# Designing an antibody against a CoA-binding protein

The target is a CoA-binding protein from Bacteroidota, or possibly one domain of it. The site is mostly helical, with adjoining loop and strand residues, and mixes hydrophobic, polar and charged side chains.

Target sequence: MEKTTLVLGASPKPDRFAYKAVRSLQRRSIPVIAIGRKDYDLEGIKIRKGKPGDIGPVHTVTLFLNPKNQEEYYDYILSLEPARIIFNPGTWNPAFAEIASKQGIQIVNDCMLIMLNNGKF

Starting antibody Fv: VH: EVQLQQSGPELVKPGASVKMSCKASGYIFTSDSMHWNKQSHGKSLEWIGYINPNTGEKGYNHKFKGKATLTVDKSSSTAYMDVRTLTSEDSAVYYCGRRRRLKEFYWGQGTTLTVSS VL: DVLMTQTPLSLPVSLGDQASISCRSSQTTLFKAFSWLLEWYLQKPGQSPKLLIYKVSNRFSGVPDRFSGSGSGTDFTLKISRVEAEDLGVYYCFQPGPSTNTFGGGTKLEIK

Predicted structure:
């Protein structure tokens, strides 16, 4: 399966790590879906708001939301049945990680940009 | 077809240890978590713990920490549970169960453990 | 940890009756965010438990529509609209949680 990656907490702002994550995935031809606070579709960056039901299979969910803001997405994320969830710095959520791990989802507590640069993604 | 084949019945003395097995087939062993549950005769089920065969991540019900140890052998697609320092309270049927995401949960046939003097 | 209390412990019915089984959790603050993961299982004699309902109200594949789940927070209910002979056995609720997972004490559905 392609490592189609959902960037949850995406930002159109170039100084944000979530923006850099979307760009890094695009440069590597990894299919990316970006969900953030509002719709955005400029200069090769497309971000959808809410919880769209038509995004197809997702292999990896990579989180750029703090634990409090993750709570509204628990059902959405688990219902996507991803193979992997990556908790980027500042997003670690031990309670959610344990729930997901008990369902067979791989839990990664690491920076995805570093993983991409080191060939460990 | 998913199959979880558990090892046969065990009759052991108090103070001993036992290692039960759960051999999986019909799915990708490393893609799903493996859970273990205890059912004492005439009593409800108790969750013991889980192990993720891909990452080695595991967690235990606090009642079973130090009592049960979960391991896997990826090459044989087999999960194991070691139960140590056996007492009569450990007599039960023990189930392994494959958990895939929210809605796929398949149980083995159970292993009966009898701890008797 | 979460304690799951099922009532009744035994539920005698006639075939064709409606049956209702309750599950109540002692739910702590940490578990509150995950109460929506509540599951229901049926165990027939000599068999392993089988999943009936996941996420409170979703029927697992192959489960007849006479089974329905409902509830929220700490209180959950399994209903069987018309009991059939194949429905007899022990029903368990099950609460996944961040530190442990907890089964209810069970409810035996049996013929009067």
């Amino acid at each position: 399966m392609e490592k189609t990656t959902l960037v949850l907490g995406a930002s159109p702002k170039p100084d944000r790590f979530a923006y850099k994550a979307v760009r890094s995935l695009q440069r590597r031809s990894i299919p990316v879906i970006a969900i953030g606070r509002k719709d955005y579709d400029l200069e090769g960056i497309k971000i959808r708001k809410g919880k769209p039901g038509d995004i197809g299979p997702v292999h990896t969910v990579t989180l750029f939301l703090n634990p409090k803001n993750q709570e509204e997405y628990y059902d959405y994320i688990l219902s996507l049945e991803p193979a992997r969830i990556i908790f980027n710095p500042g997003t670690w959520n031990p309670a959610f990680a344990e729930i997901a791990s008990k369902q067979g989802i791989q839990i990664v507590n690491d920076c995805m940009l570093i993983m991409l640069n080191n060939g460990k993604f | 077809e998913v199959q979880l084949q558990q090892s046969g019945p065990e009759l052991v003395k108090p103070g001993a240890s036992v290692k039960m097995s759960c051999k999986a087939s019909g799915y990708i062993f490393t893609s799903d978590s493996m859970h273990w549950n205890k059912q004492s005769h005439g009593k409800s089920l108790e969750w013991i713990g889980y192990i993720n065969p891909n990452t080695g991540e595991k967690g235990y019900n606090h009642k079973f920490k130090g009592k049960a140890t979960l391991t896997v052998d990826k090459s044989s697609s087999t999960a194991y549970m070691d139960v140590r320092t056996l007492t009569s309270e450990d007599s039960a049927v023990y189930y392994c169960g494959r958990r895939r995401r929210l809605k796929e949960f398949y149980w083995g046939q159970g292993t009966t453990l009898t701890v008797s003097s | 940890d979460v304690l799951m209390t099922q009532t009744p412990l035994s539920l005698p019915v006639s075939l064709g009756d409606q049956a209702s089984i309750s599950c109540r959790s002692s739910q702590t603050t940490l578990f509150k965010a995950f109460s929506w993961l509540l599951e229901w299982y049926l165990q027939k004699p000599g068999q392993s438990p089988k999943l009936l309902i996941y996420k409170v109200s979703n029927r697992f594949s192959g489960v007849p529509d006479r089974f329905s789940g409902s509830g929220s927070g700490t209180d959950f209910t399994l209903k069987i609209s018309r009991v059939e002979a194949e429905d007899l056995g022990v029903y368990y609720c099950f609460q996944p949680g961040p530190s442990t997972n907890t089964f209810g004490g069970g409810t035996k559905l049996e013929i009067k």

Binder residues are labelled heavy or light and numbered sequentially along each chain, not by an antibody scheme. All structures and binding effects described here are computed, and none has been measured.

## 1. Heavy Y50S with light F34Y

What happens when one aromatic residue shrinks to serine and another gains a hydroxyl?

Result: Computed binding goes down sharply, and both mutations are dropped. In the starting design, heavy Tyr50 in CDR-H2 lies against target Glu98, Ser101 and Lys102, hydrogen bonding to the serine. Light Phe34 in CDR-L1 sits among target Tyr74, Ala95, Phe96 and Ile99. The variant cannot be placed reliably on the target, and either mutation could be responsible.

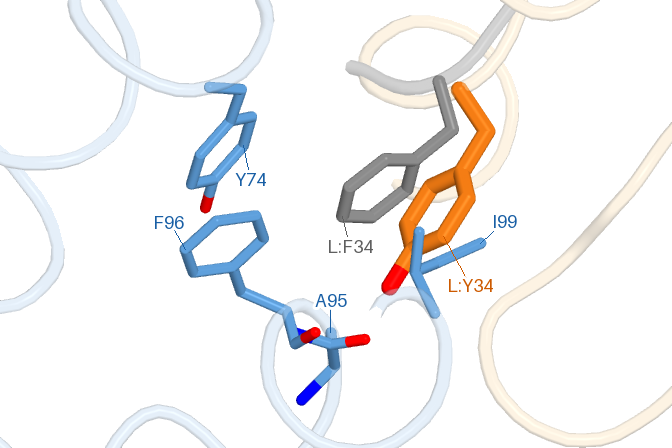
Light F34Y laid onto the earlier pose by target Tyr74, Ala95, Phe96 and Ile99, with the old side chain gray, the new one orange and target residues blue. Each close-up shows one of several predicted models, with close polar atoms joined by dashes; the text counts only contacts that most of the models share.

## 2. Light L37T with light G97R

How does the design respond to a polar framework residue and an arginine in CDR-L3?

Result: The calculation strongly disfavors the pair, so the starting design stands. Light Leu37 originally touches target Ile99, while the backbone of light Gly97 hydrogen bonds to target Lys102. No dependable pose emerges for the variant. Lost hydrophobic contact or a bulky positive group near the lysine could each explain this.

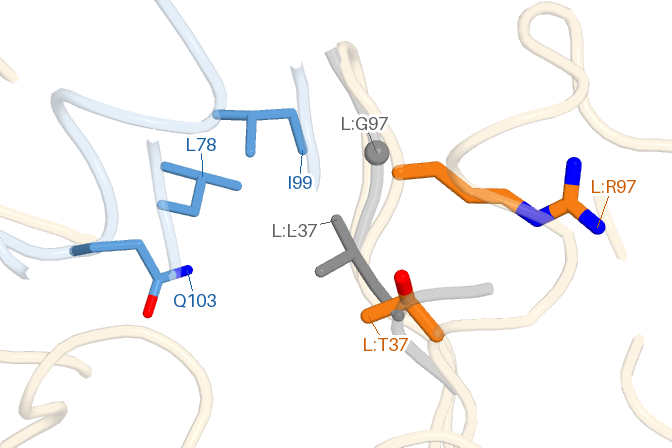
Light L37T and G97R with target Leu78, Ile99 and Gln103.

## 3. Heavy Y50N

Can asparagine take the place of the CDR-H2 tyrosine?

Result: Predicted binding is much weaker, and tyrosine stays. Asparagine can form hydrogen bonds, yet the variant has no convincing fit. The broad ring spanning target Glu98, Ser101 and Lys102 probably supplies packing that neither asparagine nor serine can match.

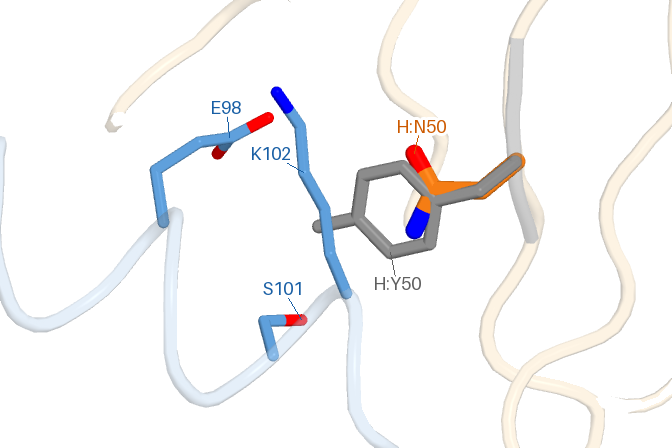
Heavy Y50N laid onto the earlier pose beside target Glu98, Ser101 and Lys102.

## 4. Light F34I

What if the CDR-L1 phenylalanine becomes a branched hydrophobic residue?

Result: Computed binding goes far down, and the mutation is discarded. The modelled complex is too uncertain to show new contacts. The patch formed by target Tyr74, Ala95, Phe96 and Ile99 seems to need phenylalanine's shape as well as its hydrophobicity.

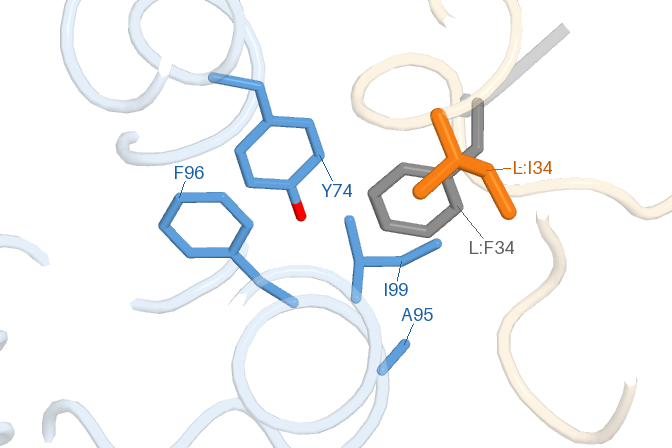
Light F34I overlaid on the earlier pose with target Tyr74, Ala95, Phe96 and Ile99.

## 5. Light K55Y

How does tyrosine compare with lysine in CDR-L2?

Result: Tyrosine is heavily disfavored by the calculation and is not kept. Light Lys55 makes a salt bridge with target Asp75 and a hydrogen bond with target Ser79. A neutral ring cannot preserve the charge pair, which may be why the variant lacks a trustworthy pose.

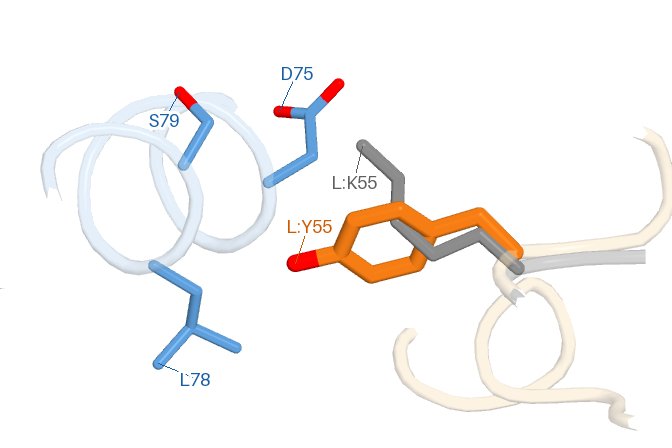
Light K55Y near target Asp75, Leu78 and Ser79.

## 6. Heavy R99H

What does histidine do in place of this CDR-H3 arginine?

Result: Predicted binding is about the same, so arginine remains. Heavy Arg99 rests against target Gln103, whereas histidine only grazes it and target Lys102. Heavy Ser33 trades its hydrogen bond to the target backbone at Lys102 for bonds at Ser101 and Gly104. Heavy Asn52 gains contact with target Gly104, while heavy Leu102 leaves target Leu78. These changes may cancel out.

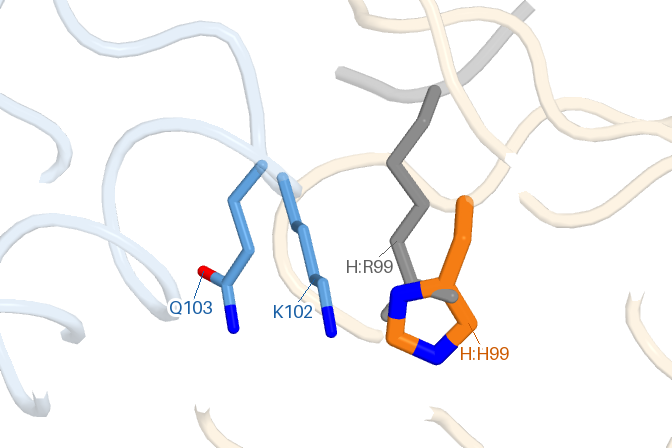
Heavy R99H beside target Lys102 and Gln103.

## 7. Heavy H35S with light F34S

What follows from placing a serine in the first CDR of each chain?

Result: Predicted binding is far weaker, and neither serine is kept. The mutations remove heavy His35, which touches target Lys102 and hydrogen bonds to its backbone, along with the light Phe34 ring. No reliable complex results. Since changing light Phe34 alone can be this costly, the contribution of heavy His35 remains unclear.

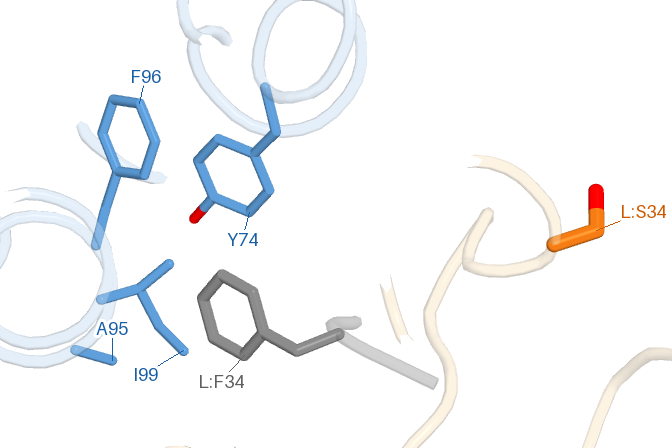
Light F34S laid onto the earlier pose among target Tyr74, Ala95, Phe96 and Ile99.

## 8. Light L37F

Does a larger hydrophobic side chain suit this framework position?

Result: Computed binding goes down steeply, so leucine stays. Light Leu37 meets target Ile99, but with phenylalanine the antibody's placement becomes uncertain. The ring may be too large for the space that leucine fills.

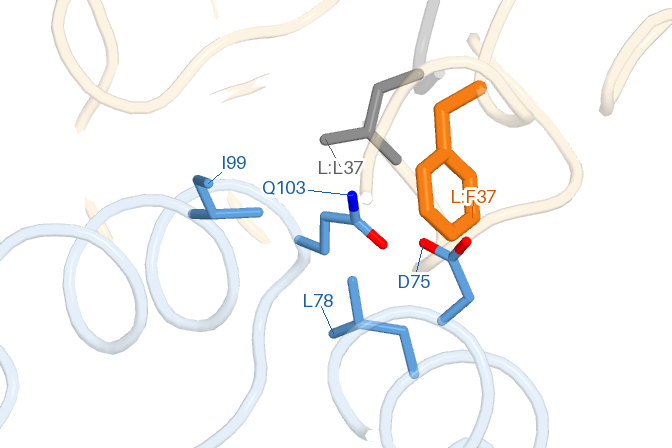
Light L37F with target Asp75, Leu78, Ile99 and Gln103.

## 9. Heavy R99E

What happens when the charge at heavy position 99 is reversed?

Result: Glutamate is strongly disfavored by the calculation, leaving the start as the best design so far. Arginine contacts target Gln103, while this variant yields no credible pose. Histidine is tolerated here, so the likelier problem is the added negative charge, perhaps because the site includes acidic residues such as target Glu81.

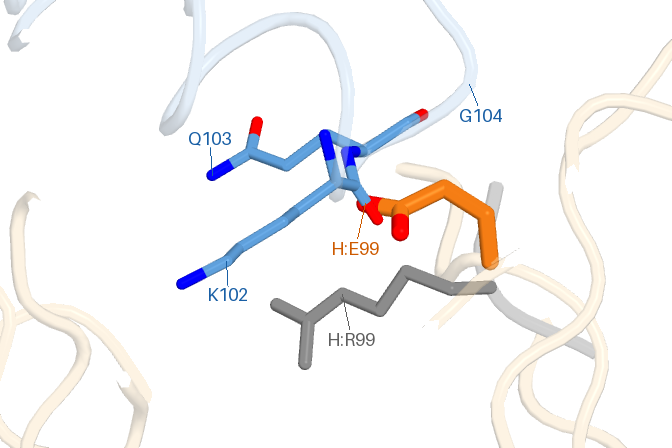
Heavy R99E overlaid on the earlier pose near target Lys102, Gln103 and Gly104.

## 10. Heavy D32A

What comes of trimming a CDR-H1 aspartate to alanine?

Result: Computed binding goes up, making this the best design so far. Both residues only brush target Gly104, so the effect appears indirect. Heavy Ser33 gains hydrogen bonds to the backbone of target Ser101 and Gly104, and heavy Arg101 forms a salt bridge with target Glu81. Removing a negative charge may free these neighbors to engage the target.

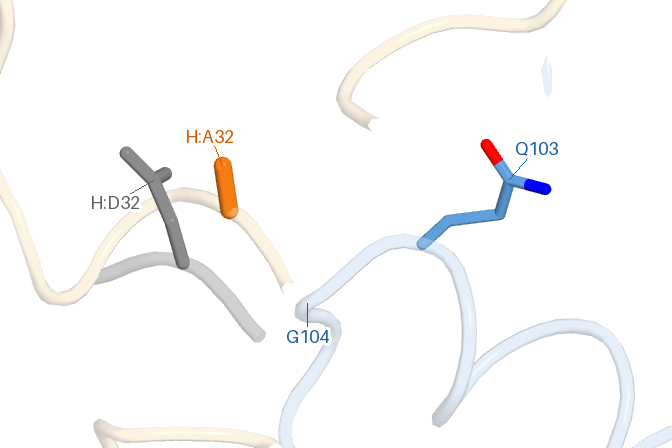
Heavy D32A beside target Gln103 and Gly104.

## 11. Light L30M

With heavy D32A in place, how does a flexible methionine fare in CDR-L1?

Result: Predicted binding hardly changes, and the mutation is left behind. Light Leu30 lies against target Ala95, which methionine scarcely reaches. Heavy Glu57 gains a hydrogen bond to target Ser101 and light Lys55 settles against target Asp75, but light Pro98 loses contact with target Ile99. The exchange appears roughly even.

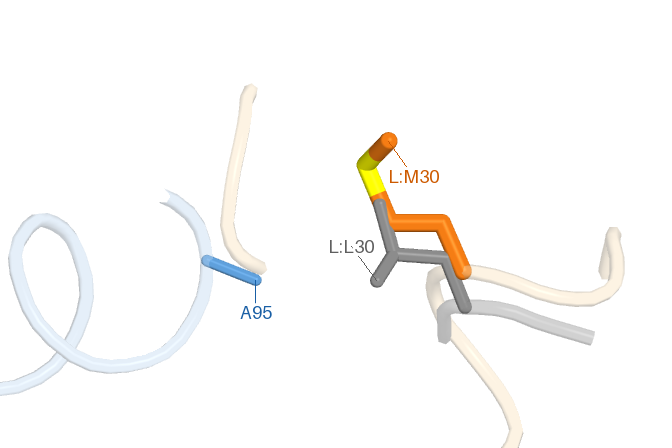
Light L30M next to target Ala95.

## 12. Light P96L

What if this CDR-L3 proline becomes leucine?

Result: Predicted binding is stronger, and the mutation joins heavy D32A. Proline makes only glancing contact with target Ile99, whereas leucine presses against both Ile99 and Lys102. Light Asn101 also gains packing against that lysine. The longer hydrophobic side chain probably fills space that proline leaves open.

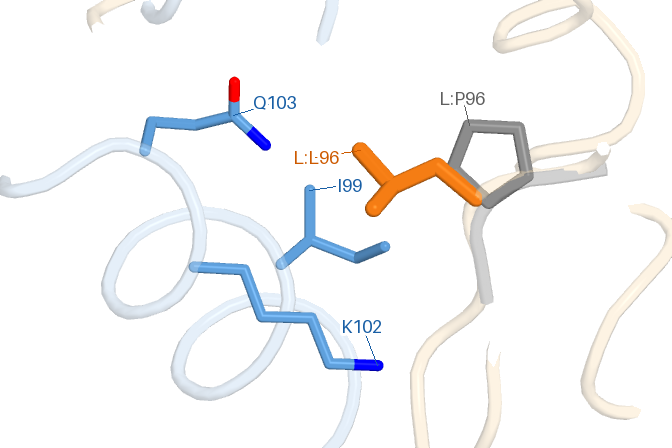
Light P96L with target Ile99, Lys102 and Gln103.

## 13. Heavy R101N with light N101D

What is the effect of removing a positive charge from CDR-H3 while adding a negative one to CDR-L3?

Result: The calculation favors the pair over the best design so far, and both are carried forward. Light Asp101 forms a salt bridge with target Lys102 where asparagine offers a hydrogen bond, and the backbone of light Ser99 now bonds to the same lysine. Heavy Asn101 touches target Glu81 as arginine does, while heavy Arg100 gains a salt bridge to it.

In exchange, heavy Leu102 loses a backbone hydrogen bond to target Gln103, and light Leu96 loses its packing against target Ile99. The new charge pairs plausibly outweigh these losses, but neither mutation can be credited alone.

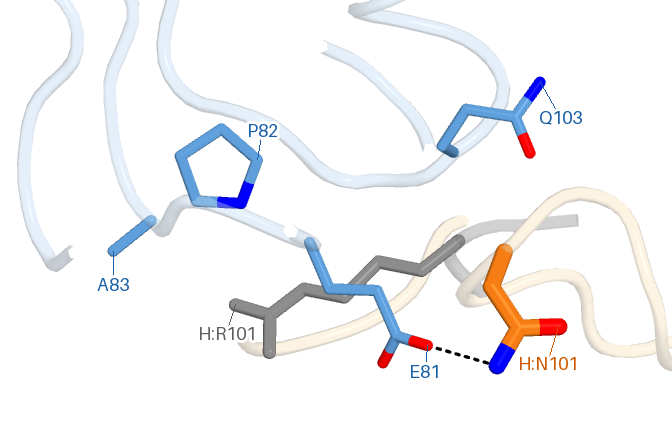
Heavy R101N near target Glu81, Pro82, Ala83 and Gln103.

## 14. Heavy S31H

How does a histidine ring compare with this CDR-H1 serine?

Result: Computed binding holds about level, and serine stays. Either residue only skims target Gln103 and Gly104, which suggests that this position contributes little.

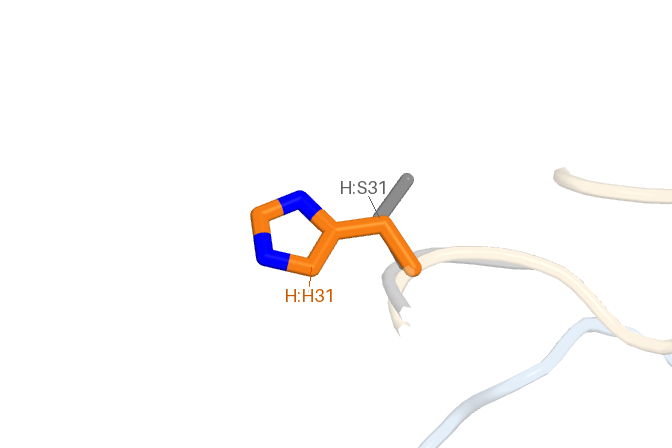
Heavy S31H, with no target residue close enough to be drawn.

## 15. Heavy N54R

What does a long, charged side chain do at this CDR-H2 position?

Result: Predicted binding is essentially unchanged, so the mutation is not adopted. Asparagine hardly meets target Gln106, while arginine lies against target Ala83 and Gln106 and hydrogen bonds to the backbone of target Gly104. Heavy Ser33 also gains contact with target Gln103. The contacts alone do not explain why no benefit follows.

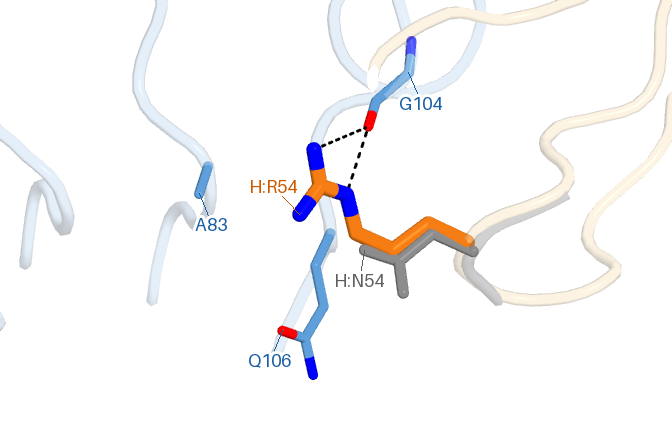
Heavy N54R with target Ala83, Gly104 and Gln106.

## The resulting design and its lessons

The best design overall carries heavy D32A and R101N with light P96L and N101D. Its predicted binding is much stronger than that of the start, and its interface is modelled with confidence.

Final sequence: VH: EVQLQQSGPELVKPGASVKMSCKASGYIFTSASMHWNKQSHGKSLEWIGYINPNTGEKGYNHKFKGKATLTVDKSSSTAYMDVRTLTSEDSAVYYCGRRRNLKEFYWGQGTTLTVSS VL: DVLMTQTPLSLPVSLGDQASISCRSSQTTLFKAFSWLLEWYLQKPGQSPKLLIYKVSNRFSGVPDRFSGSGSGTDFTLKISRVEAEDLGVYYCFQLGPSTDTFGGGTKLEIK

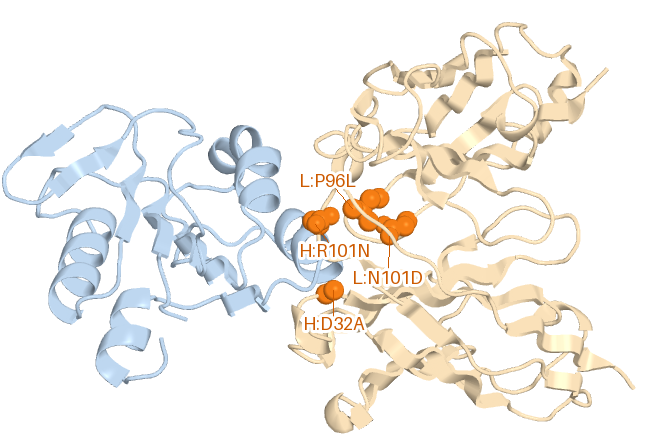
The whole final complex, with the target pale blue, the binder pale orange and the side chains that differ from the start as orange spheres.

The predictions favor a binder that surrounds target Lys102. Heavy His35, Trp47 and Tyr50 lay rings against it, light Asp101 pairs with its charge, and the backbones of light Gly97 and Ser99 hydrogen bond to it. Nearby, leucine is preferred to proline at light 96.

On the hydrophobic surface around target Ile99, the calculation favors phenylalanine at light 34 and leucine at light 37. The target's acidic residues take positive partners, with light Lys55 at Asp75 and heavy Arg100 at Glu81. Small, neutral alanine is preferred to aspartate at heavy 32.

The predictions argue against a small polar residue at heavy 50, a negative charge at heavy 99, an aromatic ring at light 37 or 55, and the tested replacements for light Phe34. The mutations tried at heavy 31, heavy 54 and light 30 make little computed difference, even when they add contacts.